# Mutations in a minibinder against a Thalassotalea DUF7793 domain-containing protein

Target, the DUF7793 domain-containing protein from Thalassotalea: MIQNQHGCVHIECQGNIIIATLTGAFNDLGANTYAQGVEKVVESFHENKYAILVDNTKLEGGTPEAYQIVEQHNQWLNSTSLVAKAFVVRSEVTTNLIKSLSPSVNQQTTKSFNEKSEAMKWLQTLLK

Starting binder: HEDYREAFIELMERFFKRDLTDNRREELRIIERQFQNVMSSPDADSPATRKMYLALLETLEKFLDQ

This is the structural model for those sequences.
Amino acid sequence: MIQNQHGCVHIECQGNIIIATLTGAFNDLGANTYAQGVEKVVESFHENKYAILVDNTKLEGGTPEAYQIVEQHNQWLNSTSLVAKAFVVRSEVTTNLIKSLSPSVNQQTTKSFNEKSEAMKWLQTLLK
Amino acid sequence: HEDYREAFIELMERFFKRDLTDNRREELRIIERQFQNVMSSPDADSPATRKMYLALLETLEKFLDQ
């Protein structure tokens, strides 16, 4: 039986900054779409340094299975040239839950922001 | 599985009766949405589901004790 993907993912790049926008509540299929989409872009950077901005302002969370996939994704990222990850959120509760459910995030340089422009500025500074 | 759901309901009812700021109420809504997500999971006894319930309960206690 085929399950439908829940959660919407938009991925774009500005230079070596991957910008992922997550909307809605995610199941395992939606989390895979996010993870695979980001990993494909990371692979295109080869061994060059890069950063990620994750816009979670419209994120409604996910299933336990979705968070397992996110943890596997973050384990993979930790073996790459990731410099920093910025979370754009409406509340720190969102970031705190992600860190609790994906402990591999704690190995990354991360910071939360209320505004996308401030997150972009921070990442651009670190990539220099 | 029903134990985690009952614990969450009792905690949320207790804390929503408090005089909360708008910011604190939004924090509770975020946690509540995550409980709704985990309650929709068909496997209530899986290790992943139990881990998520415990993380949400811990998060609720941590933020509401401030």

All structures and binding effects described here were predicted, and none were measured.

## The target's Glu60 loop and Pro64 patch

The first design carried N37D in binder helix 2, where Asn37 hydrogen-bonded to the backbone of target Glu60 and lay against Gly62. The mutation was predicted to make the binder less sticky toward the target and was dropped. Asp37 only grazed the loop, and the bond to Glu60 disappeared. Aspartate lacks the amide hydrogen donor of asparagine, and its negative charge was probably unwelcome beside Glu60.

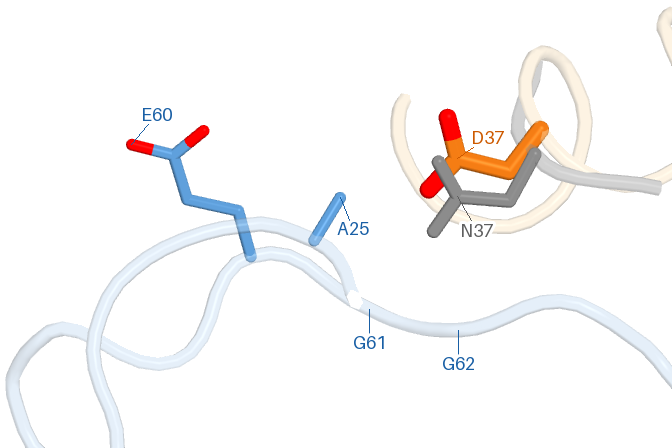
N37D near target Ala25, Glu60, Gly61 and Gly62, with the old side chain gray, the new one orange and target residues blue. The close-ups each come from a single predicted structure, whose polar contacts are dashed; the description keeps to bonds found in a majority of the models.

In the parent sequence for R33H/A48N/T49Y, binder Arg33 formed a salt bridge with target Glu60. In helix 3, Ala48 touched target Pro64 and Gln68, and Thr49 brushed Pro64. The prediction was reduced binding, so the parent stayed. Tyr49 settled against Pro64, but His33 and Asn48 hardly reached the target. Losing the salt bridge or the small nonpolar contact could have been responsible.

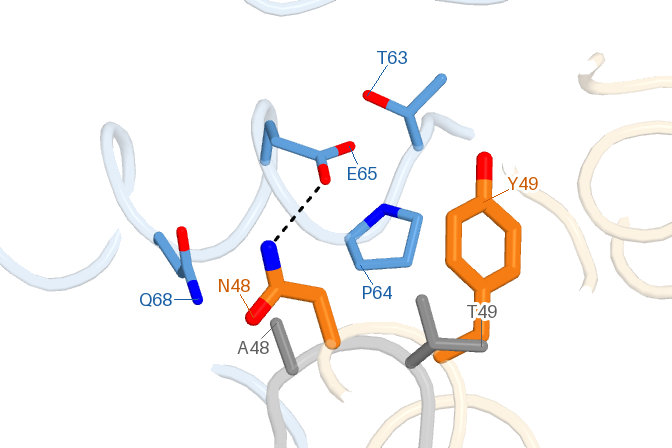
A48N and T49Y beside target Thr63, Pro64, Glu65 and Gln68.

## The target's Arg90 to Val93 segment

E27V/I30N/V38S changed binder helix 2, where Glu27 and Ile30 rested on target Val93, and Val38 on Pro64. In short, the predicted result was far worse, and the design was discarded. No reliable bound arrangement emerged, so new contacts could not be assigned. Replacing nonpolar Ile30 and Val38 with polar residues may have weakened both hydrophobic patches at once.

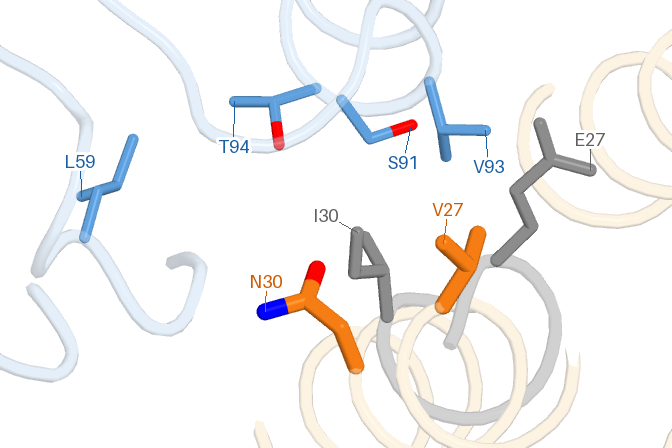
E27V and I30N near target Leu59, Ser91, Val93 and Thr94.

E27V was then tested alone, replacing the binder glutamate that leaned on target Val93. In silico, affinity was essentially unaltered, and the parent sequence was retained. Val27 kept the Val93 contact, suggesting that a charge was unnecessary here. The preceding loss therefore probably involved I30N, V38S or the combination.

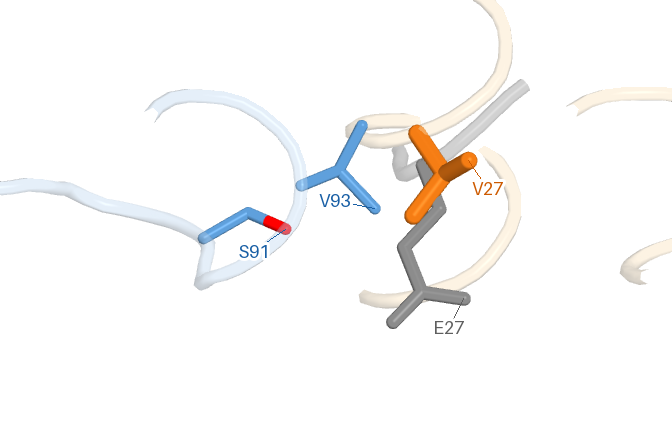
E27V beside target Ser91 and Val93.

E26R reversed the charge of binder Glu26, the salt-bridge partner of target Arg90. Evaluation suggested about the same predicted binding, and Glu26 stayed. Arg26 placed like charges close together, while binder Arg33 no longer sat near Arg90. One repulsion may have replaced another, and the salt bridge apparently contributed little.

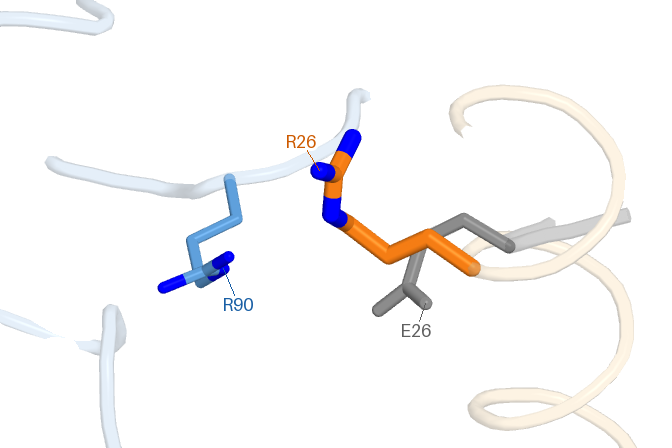
E26R opposite target Arg90.

## Binder helix 3 and the target's Leu101 face

E27H/A55L/F63L replaced binder Glu27 and Phe63, both against target Val93, and Ala55, against Leu101. The complex was predicted to form about as readily, and the mutations were not kept. His27 hydrogen-bonded to target Ser91, and Leu55 spread across Leu97, Ser100 and Leu101, but Leu63 made no lasting contact. Gains and losses may have cancelled.

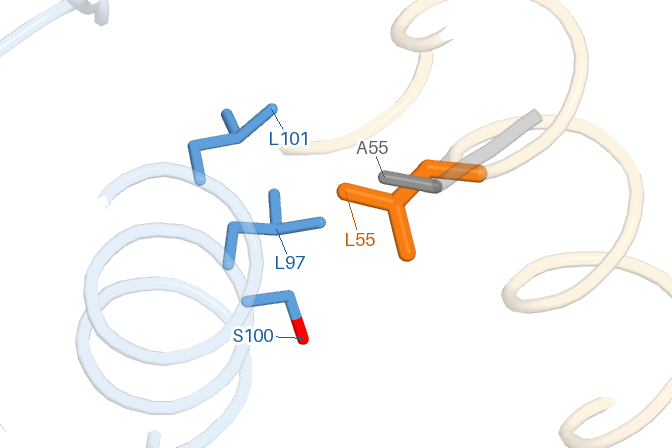
A55L against target Leu97, Ser100 and Leu101.

K51W put a large aromatic ring where binder Lys51 lay along target Leu101. It left the modelled binder about as sticky as before, so lysine remained. Trp51 reached target Pro103 as well as Leu101, but binder Ala55 lost Leu101, and the Arg90 salt bridge disappeared. The extra bulk seemed to redistribute contacts without a net benefit.

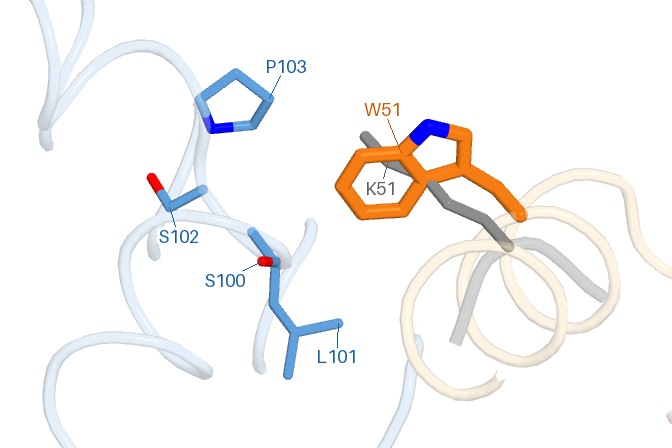
K51W beside target Ser100, Leu101, Ser102 and Pro103.

M52N shortened binder Met52, which touched target Pro64, Tyr67 and Leu101. The prediction was enhanced binding, and this design became the parent sequence. Asn52 retained Pro64 and Leu101 but gave up Tyr67, while binder Gln34 switched its hydrogen bond from Tyr67 to the backbone of target Gly62. A shorter side chain may have let the helices seat better. The contacts did not establish why, since the same switch occurred with K51W.

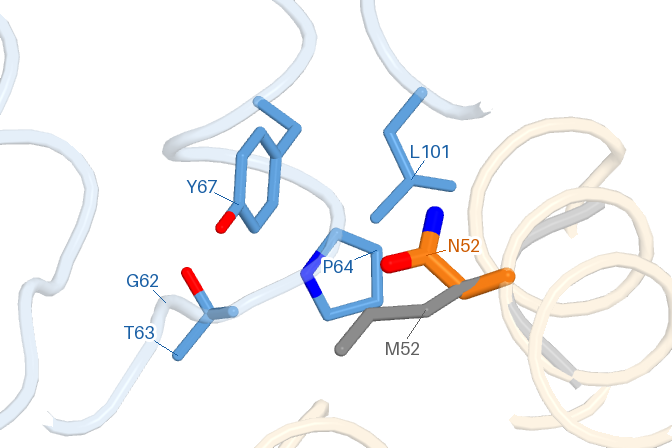
M52N among target Gly62, Thr63, Pro64, Tyr67 and Leu101.

## The target's glycine loop and flanking patches

N37D was repeated on the new parent, in which binder Asn37 still bonded to the backbone of target Glu60 and touched Gly62. The computed outcome was much worse, and the mutation was rejected. Asp37 contacted Gly61 and hydrogen-bonded to the Gly62 backbone, but binder Arg33 no longer lay against Glu60. The new bond probably could not repay the cost of holding a carboxylate against an acidic loop.

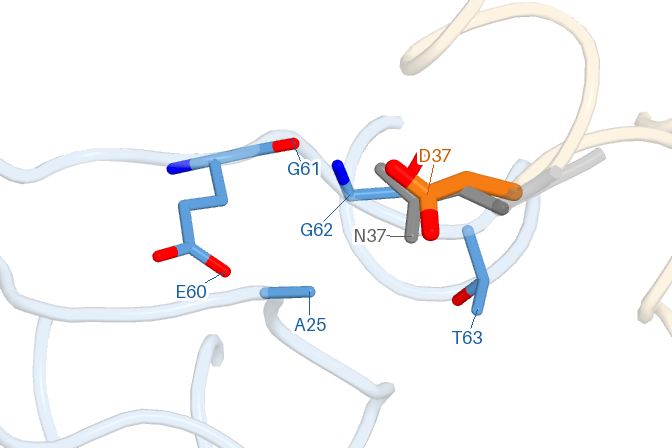
N37D beside target Ala25, Glu60, Gly61, Gly62 and Thr63.

E27D/I30V/A48I shortened binder Glu27 and Ile30, both on target Val93, and enlarged Ala48, which now touched only Gln68. In silico, affinity rose, and all three mutations were carried forward. Asp27 hydrogen-bonded to target Ser91, and both it and Val30 kept Val93. Ile48 covered Pro64, Glu65 and Gln68. The added bond and broader nonpolar contact were both plausible contributors, but no mutation was tested separately.

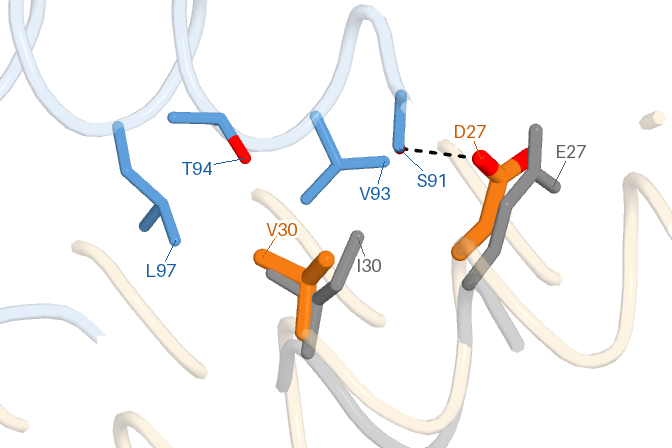
I30V and E27D near target Ser91, Val93, Thr94 and Leu97.

P42T altered the binder loop after helix 2, where Pro42 made only glancing contact with target Glu65. Modelling suggested unchanged binding, and proline was kept. Thr42 hydrogen-bonded to Glu65, but such a bond at the rim may be worth little more than the bonds to water it replaces.

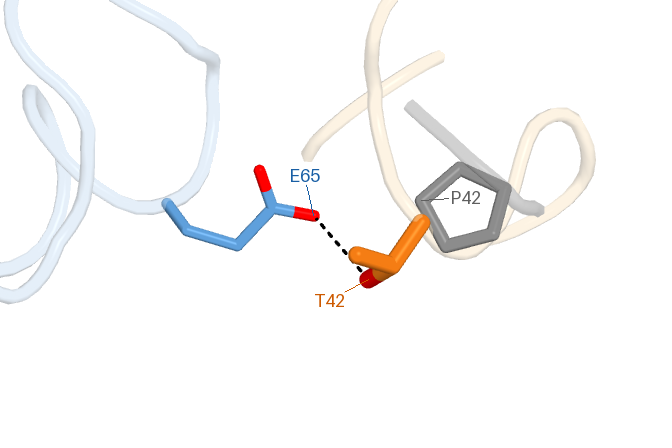
P42T next to target Glu65.

D27Y replaced binder Asp27, which bonded to target Ser91 and touched Val93. The complex was predicted to form far less readily, so the parent sequence stood. The variant could not be placed on the target with confidence. Because valine, glutamate and histidine had been accommodated here earlier, the size of tyrosine was a likelier cause than lost charge alone.

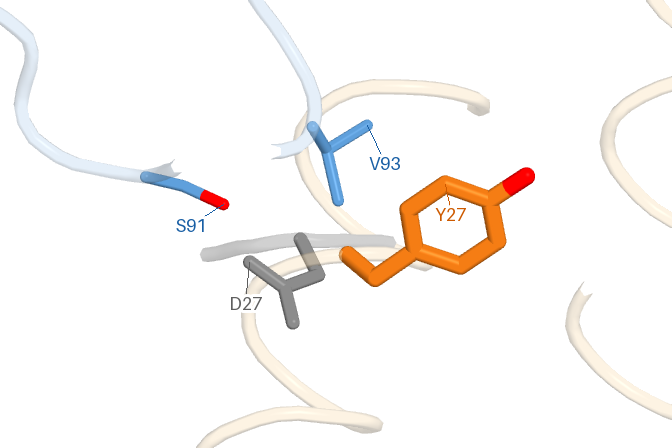
D27Y near target Ser91 and Val93.

N37L/V38L/T59Q involved both binding helices. Binder Asn37 bonded to the target's Glu60 backbone, Val38 now scarcely reached Pro64, and Thr59 touched Leu97. The mutations made the binder stickier in the prediction, and the design became the parent. Leu37 lay across target Gly61, Gly62 and Thr63, and Leu38 restored contact with Pro64. Gln59 extended over Val93, Asn96 and Leu97, hydrogen-bonding to Asn96, while binder Ser40 gained target Ile2. Glycines leave their backbone accessible, so leucine may have fitted closely against this loop, although the gain belonged to the set as a whole.

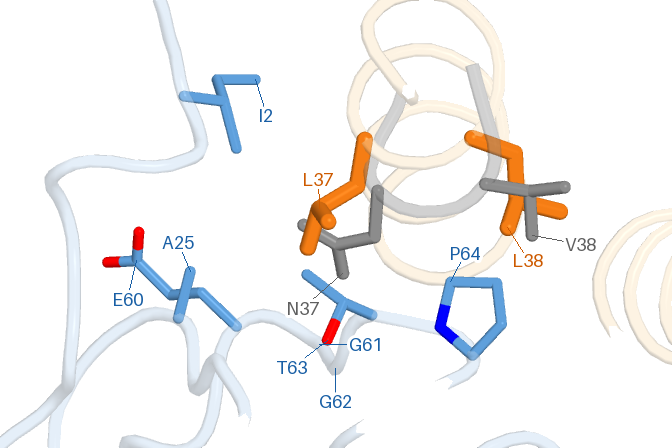
N37L and V38L near target Ile2, Ala25, Glu60, Gly61, Gly62, Thr63 and Pro64.

## The rim and center of the interface

In N23Q/S40G/L56I, binder Asn23 had no persistent target partner, Ser40 touched target Ile2, and Leu56 touched Leu97. The predicted effect on binding was negligible, and the parent was retained. Gln23 hydrogen-bonded to the backbone of target Arg90, whereas Gly40 lost Ile2 and Ile56 only skimmed Leu97. These contacts were either minor or offset one another.

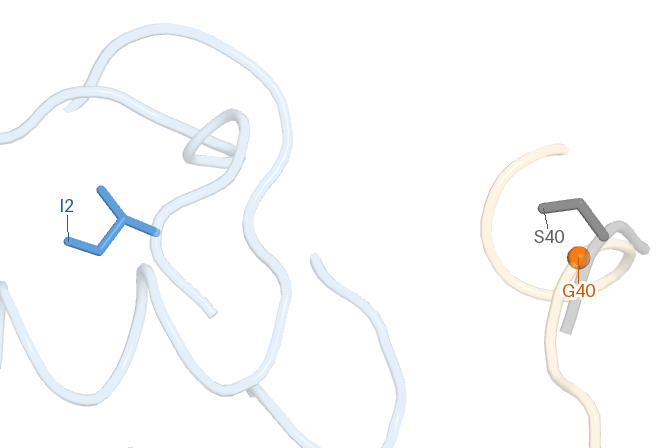
S40G beside target Ile2.

L37D replaced the binder leucine covering target Gly61, Gly62 and Thr63. In a word, the prediction was worse, and leucine stayed. Asp37 again bonded to the Gly62 backbone, but the contact with Thr63 was lost, as was that of binder Ser40 with Ile2. Aspartate had now been disfavored in three backgrounds, consistent with a penalty for negative charge near target Glu60.

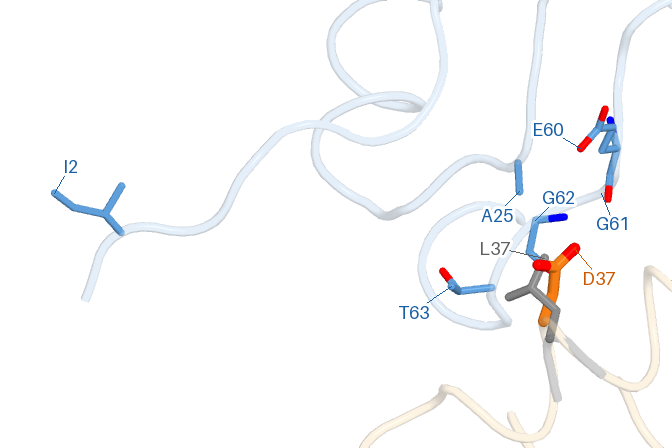
L37D among target Ile2, Ala25, Glu60, Gly61, Gly62 and Thr63.

E26D/Q34M/L37A changed three residues of binder helix 2. Glu26 paired with target Arg90, Gln34 bonded to the Gly62 backbone and touched Leu97, and Leu37 covered the glycine loop. In silico, affinity fell sharply, and the design was set aside. Asp26 kept the salt bridge. Met34 touched target Gly61, Thr94 and Leu97 without the hydrogen bond, Ala37 no longer reached Thr63, and binder Gln59 lost its bond to Asn96. Since position 26 had tolerated even charge reversal, the mutations at 34 and 37 were the likelier causes.

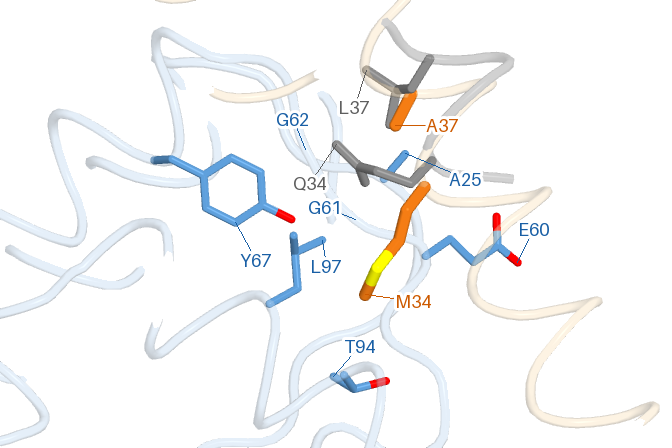
L37A and Q34M near target Ala25, Glu60, Gly61, Gly62, Tyr67, Thr94 and Leu97.

D27L/I48Y/K51Y replaced binder Asp27 at target Ser91 and Val93, Ile48 at Pro64, Glu65 and Gln68, and Lys51 at Leu101. Modelling suggested much poorer binding, and the parent sequence remained. No dependable complex was obtained to explain the loss. Position 51 had accepted tryptophan earlier, which pointed tentatively toward the mutations at 27 and 48.

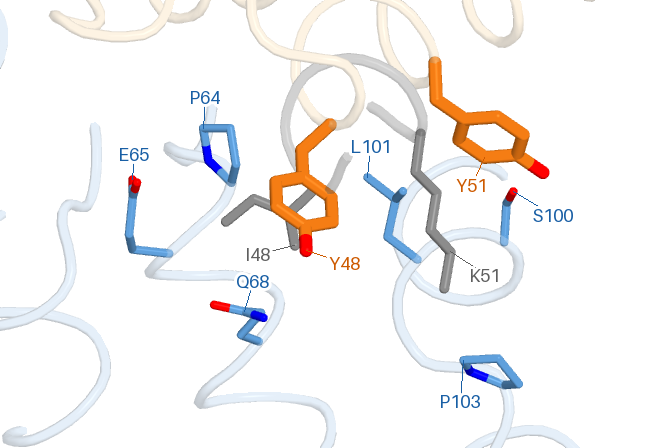
I48Y and K51Y, overlaid on the parent's pose, near target Pro64, Glu65, Gln68, Ser100, Leu101 and Pro103.

In the parent for Q36I/I48Y/Q59I, binder Gln36 brushed target Ile2, Ile48 covered Pro64, Glu65 and Gln68, and Gln59 bonded to Asn96. The complex was predicted to form less readily, and the mutations were dropped. Ile36 had no stable partner, and Tyr48 retained only Gln68. Ile59 still touched target Val93, Asn96 and Leu97 but could not form the hydrogen bond. Either that loss or the reduced coverage at position 48 could account for the result.

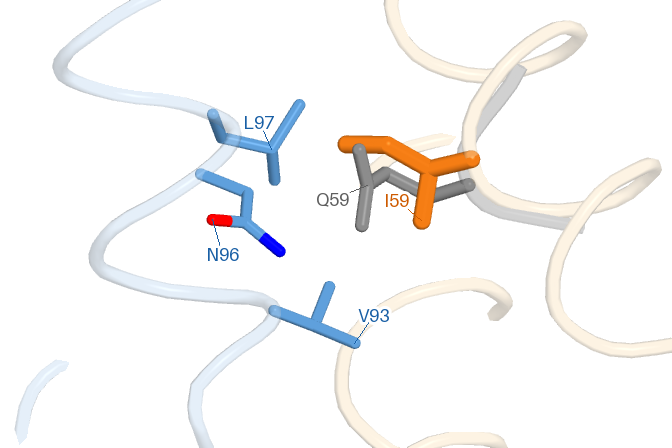
Q59I against target Val93, Asn96 and Leu97.

## The overall interface

The best design carried E27D/I30V/N37L/V38L/A48I/M52N/T59Q. Its predicted binding was far better than that of the starting binder, and its interface was modelled with confidence.

Final binder: HEDYREAFIELMERFFKRDLTDNRREDLRVIERQFQLLMSSPDADSPITRKNYLALLEQLEKFLDQ

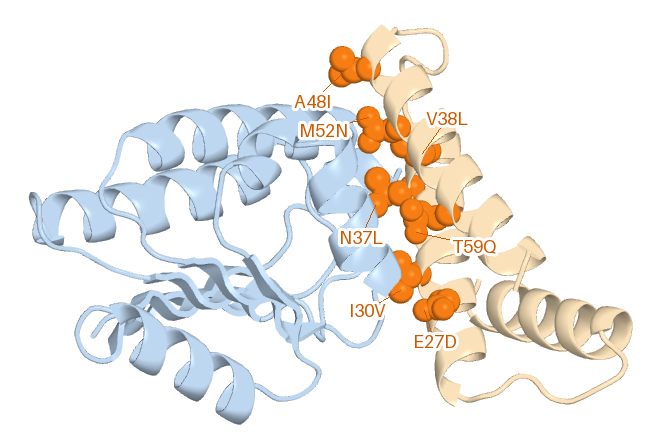
The final complex, with the target pale blue, the binder pale orange and side chains that differ from the start shown as orange spheres.

The predictions favored moderately sized nonpolar side chains over the target's glycine loop and hydrophobic patches. Binder Leu37 covered target Gly61 to Thr63, Leu38 and Ile48 met Pro64, and Val30 and Ile31 met Val93. Binder Lys51, Ala55 and Leu56 lined the target's Leu97 and Leu101 face, where extra bulk at 51 or 55 brought no evident gain. At binder position 52, the shorter asparagine was preferred to methionine, the only improvement traced to a single mutation.

The favored polar residues were binder Asp27 for target Ser91, Gln34 for the Gly62 backbone and Gln59 for Asn96, though none was tested in isolation as a source of gain. A rim hydrogen bond to target Glu65 and the salt bridge to Arg90 appeared to matter little.

The predictions argued most clearly against aspartate at binder position 37 and tyrosine at 27. Evidence from combined mutations also suggested avoiding tyrosine at 48, polar residues at 30 and 38, and the pairing of methionine at 34 with alanine at 37.